# A nanobody interface on the helices of MlaB

A largely helical protein surface sets nonpolar side chains beside charged ones, and a binder must cover the former without stripping the latter of water or partners. The target here is the intermembrane phospholipid transport system binding protein MlaB of *Haemophilus influenzae*. The binder is a 118-residue nanobody with three binding loops, CDR1 to CDR3.

Target sequence: MLNWDLQKNNDKITLFLFGELSRSTLLPMWQQRGVFLSASTLDKTIVEWNLSDLQHIDSAGFAALCDFLRECQKLNKTVRLVYPPKQLLTLADLFGLSDWIANFI

Starting nanobody: EVKLVESGGGLVQPGGSLRLSCAASGFTSDLFMMGWYRQTPGKQRDLVADIYSLGIINYGDSVKGRFTISRDNTKNTVYLQMNSLKPEDTAVYYCAALEYDGLDTEYWGQGTQVTVSS

Folding the sequences together gives this model.
């Protein structure tokens, strides 16, 4: 089960991910990406992805997250990942993306 | 509408090799995923391999180390190199794709039969 939430405050937007981000769970969030990754929704300079409650991620979920991060960069945002689970760091290493992911931590 | 055309299936002896190809056309945005699934009669389609952006690749547990997926972006074609084939690899192999701008619709090819028999 994947859930997500978006909170705005004075200086940043935080996207929270809860539960599992995987091939079996990602599609509903992916379908909504035009809304939560739009310039009108992301109206702060800092976009933070809070993964403290993300309990599971697989390769497909990692690919989707990477695409979300790239979209935020295309909108000229300062992108941050906070509380990345070990599974995410393991996937980044497996696919040679550790340096790229480190830019957000 | 995305169209997927598979080729390369056939009959092969155990221990043999085959290479499947799947060519994609008709997409209006880049493809998020291309991949291969297989199905035996009476069972659901199982993941064989899929490939995403940034070189991210997934394999089914039963094919790791024997099968290799690759993608030629200039031809919008995905390949499956199948080595050390076993009778349990016998199935109809389906190409699948997801577009970035239409992820609620999975596209499937017509399937190609792979038979591993002595």
């Amino acid at each position: 089960m994947l859930n997500w939430d978006l909170q705005k405050n004075n200086d940043k937007i935080t996207l929270f991910l809860f539960g599992e981000l995987s091939r079996s769970t990602l599609l509903p969030m992916w379908q909504q990406r035009g809304v939560f990754l739009s310039a009108s929704t992301l109206d702060k300079t800092i976009v933070e992805w809070n993964l403290s409650d993300l309990q599971h991620i697989d390769s497909a979920g990692f690919a989707a997250l990477c695409d979300f991060l790239r979209e935020c960069q295309k909108l000229n945002k300062t992108v941050r990942l906070v509380y990345p689970p070990k599974q995410l760091l393991t996937l980044a290493d497996l696919f040679g993306l550790s340096d790229w992911i480190a830019n957000f931590i | 509408e995305v169209k997927l055309v598979e080729s390369g299936g056939g009959l092969v002896q155990p221990g043999g090799s085959l290479r499947l190809s799947c060519a994609a056309s008709g997409f209006t945005s880049d493809l998020f995923m291309m991949g291969w699934y297989r199905q035996t009669p009476g069972k659901q389609r199982d993941l064989v391999a899929d490939i995403y952006s940034l070189g991210i690749i997934n394999y089914g547990d039963s094919v790791k180390g024997r099968f290799t997926i690759s993608r030629d972006n200039t031809k919008n074609t995905v390949y499956l190199q199948m080595n050390s084939l076993k009778p349990e690899d016998t199935a109809v192999y389906y190409c699948a794709a997801l577009e970035y701008d239409g992820l609620d619709t999975e596209y499937w090819g017509q399937g190609t039969q792979v038979t591993v028999s002595s």

Residues are numbered sequentially along each chain, not by an antibody scheme. Every structure and every change in binding described here is computed, and none is measured. The starting nanobody cannot be placed reliably on the target.

## The CDR2 loop

It would seem that Leu54Gly leaves predicted affinity as poor as it was. Removing this CDR2 side chain yields no dependable complex, so there are no contacts to compare, and the starting design is retained.

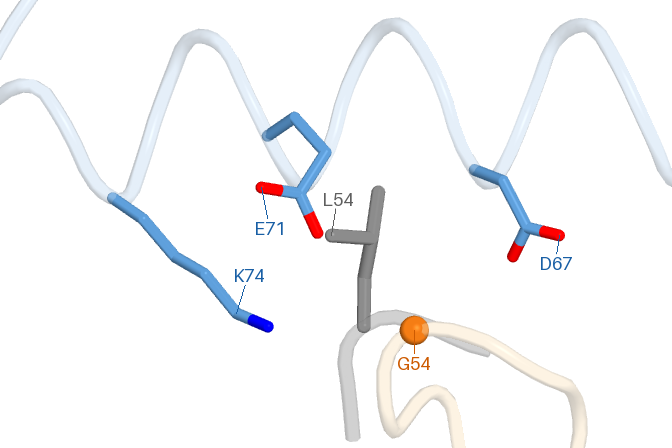
Leu54Gly, with the old binder laid onto the new pose, showing the old residue in gray, the new in orange, and target Asp67, Glu71 and Lys74 in blue. Only one of the repeated predictions is pictured each time, with dashes for its possible hydrogen bonds; only those that persist from model to model count as bonds in the text.

If Ile57Tyr is made, the nanobody is expected to bind better. A defined complex emerges, in which Tyr57 rests against target Phe95 and its backbone forms a hydrogen bond with target Ser59. A broad ring plausibly suits the aromatic Phe95 better than a branched side chain does. This mutant becomes the best design so far.

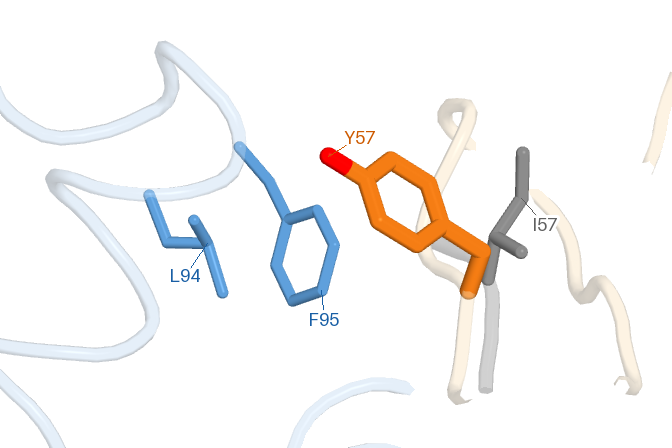
Ile57Tyr, with target Leu94 and Phe95.

The next mutant carries Leu54Phe/Tyr57Ile/Asp101Ser/Gly102Asp, and the predicted outcome is a decline in binding. Its placement becomes uncertain. Previously, binder Leu54 met target Cys66 and Leu97, Asp101 in CDR3 formed a salt bridge with target Arg33, and Gly102 had no lasting partner. Losing the bridge or the Tyr57 ring could be responsible, but the four edits cannot be separated.

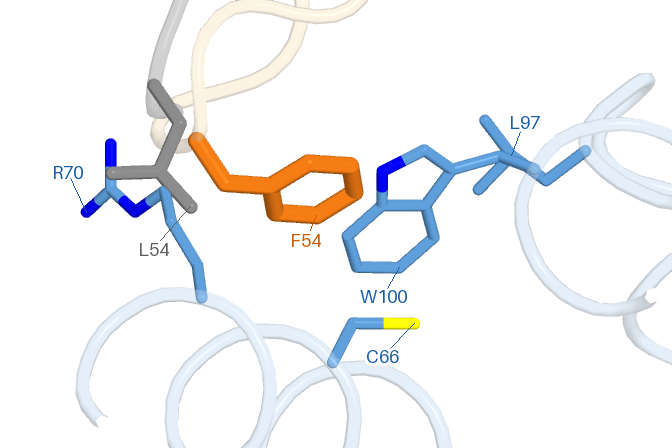
Leu54Phe, with the old binder laid onto the new pose, beside target Cys66, Arg70, Leu97 and Trp100.

According to the prediction, Leu54Val/Ile56Met/Tyr57Asp/Asp104Thr binds far worse than the best design so far. No reliable complex remains. Binder Ile56 had lain against target Ser59, Phe62, Ala63, Phe95 and Leu97, flanked by Leu54 and Tyr57, while Asp104 in CDR3 touched target Leu27 and Gln31. Reshaping this largely nonpolar CDR2 contact and adding a charge is probably costly, though no single edit can be blamed.

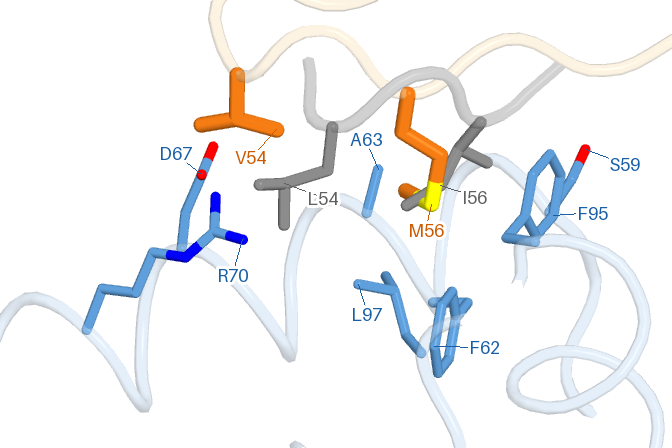
Ile56Met and Leu54Val, with target Ser59, Phe62, Ala63, Asp67, Arg70, Phe95 and Leu97.

Gly55Val appears to leave predicted affinity lower. Binder Gly55 only grazes target Phe95, yet with valine the binding arrangement is no longer well defined. Direct contacts explain little here. Glycine permits backbone angles that valine resists, so the loop may need it to turn.

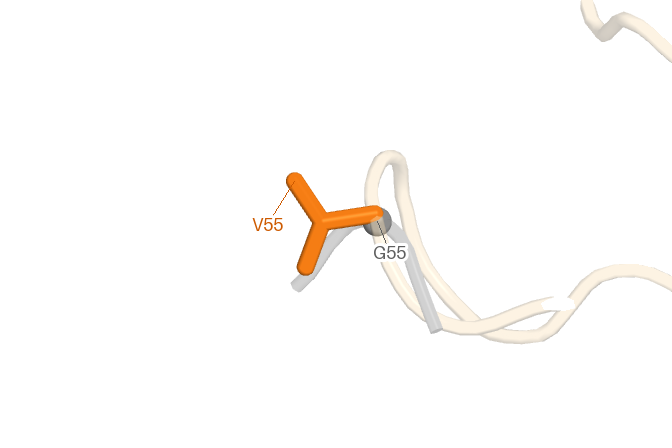
Gly55Val, with no target residue close enough to be drawn.

With Leu54Phe/Ile56Val, the nanobody is expected to bind better. Phe54 keeps the leucine's contacts with target Cys66 and Leu97 and also reaches Asp67, Arg70 and Trp100. The smaller Val56 gives up target Leu97 but retains Ser59, Phe62, Ala63 and Phe95. The ring may fill the site more fully while valine makes room, although neither edit is tested alone. Both are carried forward with Tyr57.

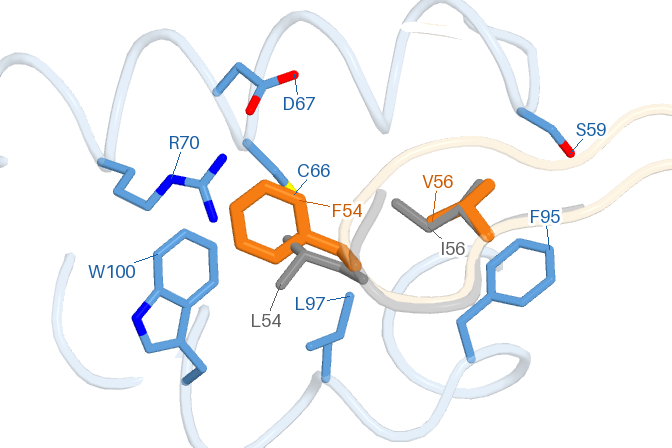
Ile56Val and Leu54Phe, with target Ser59, Cys66, Asp67, Arg70, Phe95, Leu97 and Trp100.

## CDR2 and CDR3 along the target helices

The edit Tyr52Ile is made in CDR2, and the computed result is a large decline in binding. Tyr52 had covered target Ala60 and Ala63, and without it the nanobody has no trustworthy placement. Alanines leave a shallow surface on a helix, which a flat ring probably covers better than isoleucine can.

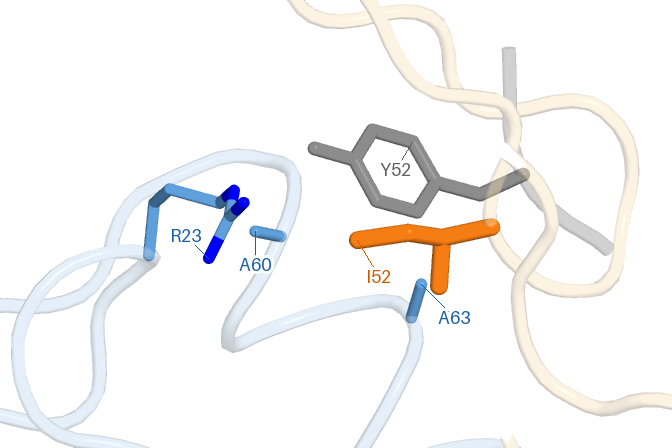
Tyr52Ile, with target Arg23, Ala60 and Ala63.

The Ser53Thr/Tyr57Ile mutant is predicted to bind far worse than the best design so far. Binder Ser53 had formed a hydrogen bond with target Asp67, and Tyr57 had leaned on target Phe95. The complex is now uncertain, perhaps because two supports of CDR2 are weakened together.

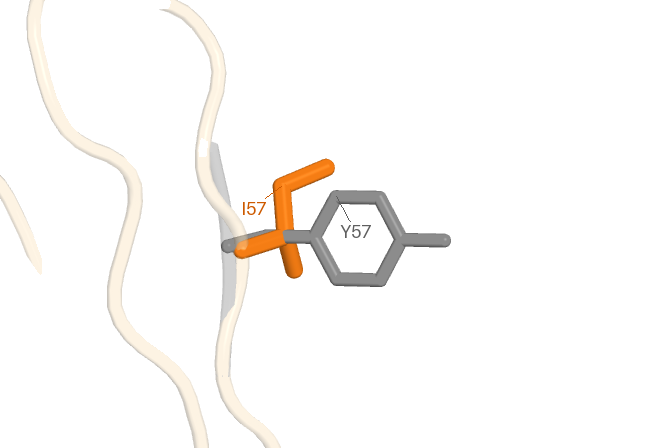
Tyr57Ile, with the old binder laid onto the new pose and no target residue near enough to be drawn.

It would seem that Ser53Thr/Tyr57Ile/Tyr100Lys/Gly102Asp leaves predicted affinity about where it was. Thr53 only brushes target Ala63, Ile57 skims Ser59 and Phe95, and Asp102 finds no steady partner. In CDR3, Lys100 preserves the tyrosine's backbone hydrogen bonds to target Trp30 and Arg33, and its packing against Trp30. It replaces the hydrogen bond and packing at target Asp67 with a salt bridge, but lies near the like charge of Arg70. Elsewhere, binder Asp104 gains a hydrogen bond to target Gln31, and Glu106 loses its salt bridge to target Arg23. The CDR3 edits apparently offset the CDR2 pair, but the mutant is not adopted.

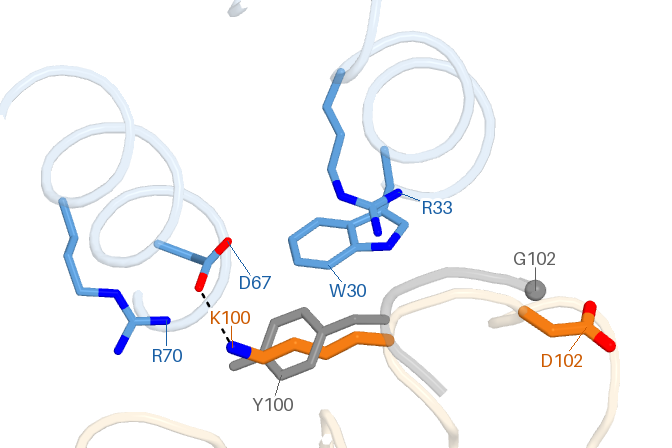
Tyr100Lys and Gly102Asp, with target Trp30, Arg33, Asp67 and Arg70.

If Ser53Thr/Tyr57Ile/Leu98Gln/Tyr100Lys is made, the nanobody is expected to bind about as well as the best design so far, which stays in place. Thr53, Ile57 and Lys100 behave as in the preceding mutant, and neither leucine nor glutamine at CDR3 position 98 holds a target contact. Since both mutants share Lys100, its salt bridge to target Asp67 is a plausible source of compensation.

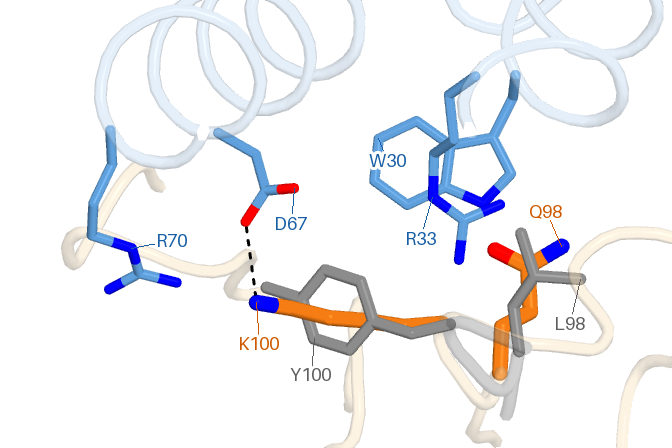
Tyr100Lys and Leu98Gln, with target Trp30, Arg33, Asp67 and Arg70.

Ser53Arg is introduced alone, and the predicted outcome is essentially no change in binding. The hydrogen bond to target Asp67 becomes a salt bridge, again close to the positive Arg70. Binder Tyr100 gains contact with target Arg33 but loses its hydrogen bond to Asp67. Binder Phe54 also parts from target Trp100, and binder Asp50 loses its salt bridge to target Arg23. Gains and losses seem to cancel, and the edit is not kept.

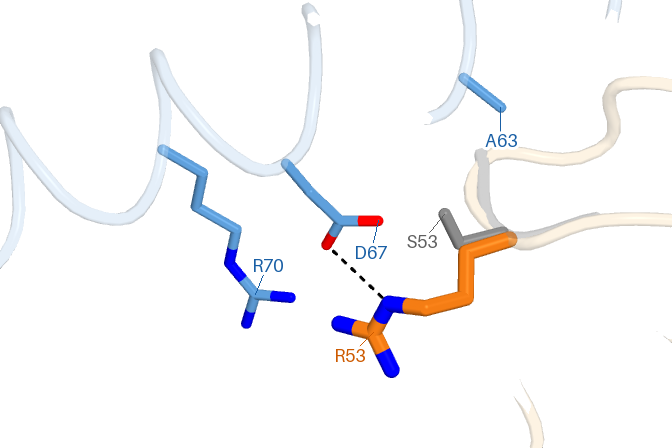
Ser53Arg, with target Ala63, Asp67 and Arg70.

## Aromatic positions and the surrounding loops

According to the prediction, Asp50Tyr/Tyr52Ile/Phe54His/Val56Ile binds far worse than the best design so far. The mutant has no credible placement. Its edits remove the carboxylate paired with target Arg23, take the ring off target Ala60 and Ala63, make position 54 more polar and enlarge position 56. Tyr52Ile was very damaging alone and may suffice to explain the result.

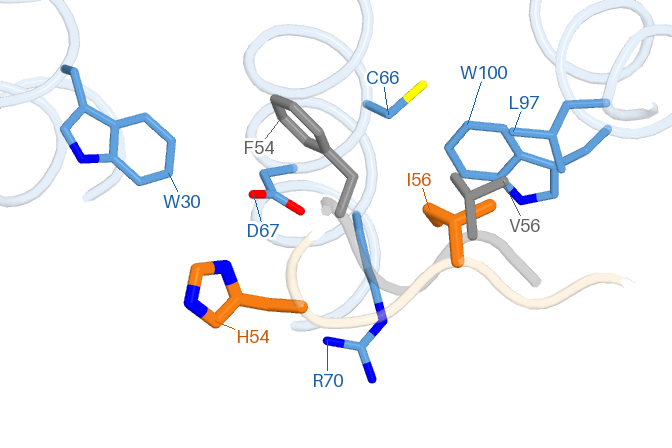
Phe54His and Val56Ile, with the old binder laid onto the new pose, beside target Trp30, Cys66, Asp67, Arg70, Leu97 and Trp100.

Tyr57Leu appears to leave computed affinity lower. Leucine makes only glancing contact with target Ser59 and Phe95, and other contacts shift. Binder Phe32 moves from target Ala64 to Leu26, while Asn58 and the Gly102 backbone gain hydrogen bonds to target Ser59 and Gln31, respectively. Binder Tyr37 loses its hydrogen bond to target Arg23, and Tyr100 its packing against target Asp67. Nonpolar character alone seems not to replace the ring.

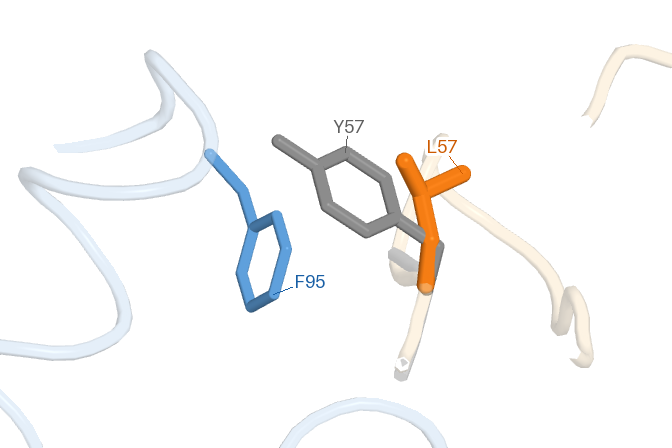
Tyr57Leu, with target Phe95.

With Tyr57Ile/Tyr100Lys, the nanobody is expected to bind about equally well. Ile57 again only skims target Ser59 and Phe95, while Lys100 keeps the backbone bonds and pairs with target Asp67 near Arg70. Binder Asn58 gains contact with target Ser59, but Tyr37 and Asp50 lose their bonds to target Arg23, and Ser53 its bond to Asp67. Lysine may again balance the missing ring at position 57, and the best design so far is unchanged.

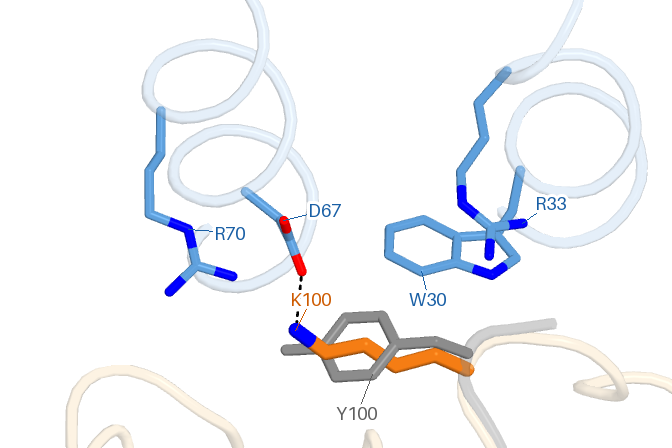
Tyr100Lys, with target Trp30, Arg33, Asp67 and Arg70.

The combination Leu31Pro/Ser53Thr/Tyr57Ile/Tyr100Lys is made, and the predicted outcome is an improvement in binding. Position 31 in CDR1 has no steady target contact before or after, and Thr53 and Ile57 only brush target Ala63 and Phe95, respectively. Lys100 keeps the backbone bond to target Arg33 and lies near Arg70, but no longer engages Trp30 or Asp67. Target Trp30 instead meets binder Leu98 and gains a backbone hydrogen bond with Glu99.

The edited residues' own contacts do not explain the gain. Proline may stiffen CDR1 and help CDR3 settle differently, but no mutant isolates its effect. All four edits are kept.

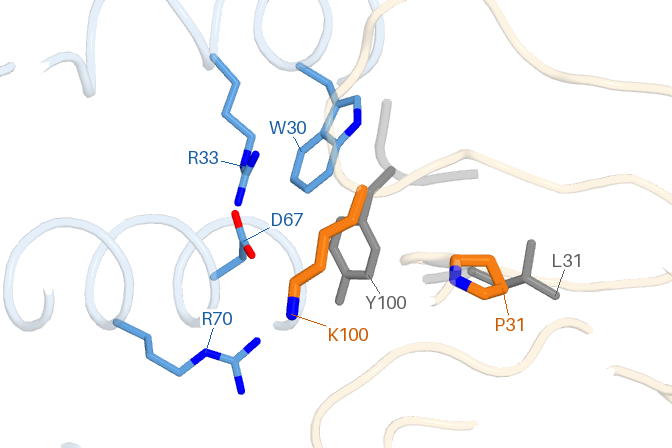
Tyr100Lys and Leu31Pro, with target Trp30, Arg33, Asp67 and Arg70.

## The interface as a whole

The best design overall carries Leu31Pro/Ser53Thr/Leu54Phe/Ile56Val/Tyr100Lys, with position 57 back at its original isoleucine. It is predicted to bind far better than the starting nanobody, although confidence in its modelled interface is only moderate.

Final nanobody: EVKLVESGGGLVQPGGSLRLSCAASGFTSDPFMMGWYRQTPGKQRDLVADIYTFGVINYGDSVKGRFTISRDNTKNTVYLQMNSLKPEDTAVYYCAALEKDGLDTEYWGQGTQVTVSS

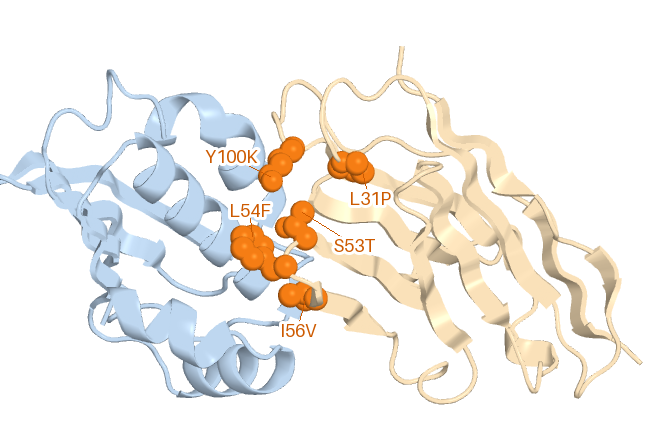
The final complex, with the target in pale blue, the binder in pale orange and side chains that differ from the start as orange spheres.

The predictions favor an aromatic and nonpolar centre. Binder Phe54 spans target Cys66, Asp67, Arg70, Leu97 and Trp100, while the compact Val56 sits against Ser59, Ala63 and Phe95. Binder Tyr52 covers target Ala60 and Ala63, and Phe32 meets Trp30, Ala63, Ala64 and Asp67.

Around this centre they favor polar partners. Target Arg23 takes salt bridges from binder Asp50 and Glu106 and hydrogen bonds from Tyr37 and Tyr52. CDR3 holds target Trp30, Gln31 and Arg33 through the nonpolar Leu98, a hydrogen bond from Thr105 and backbone bonds at positions 99 and 100. Mutants that add a salt bridge to target Asp67 show no net predicted gain, possibly because Arg70 lies so close.

The predictions argue against replacing binder Tyr52 or Gly55 with a branched side chain, and against giving up the ring at position 57 by itself. Isoleucine there fares well only in combinations containing Lys100, and best when Pro31 and Thr53 accompany it, so these residues are favored as a set.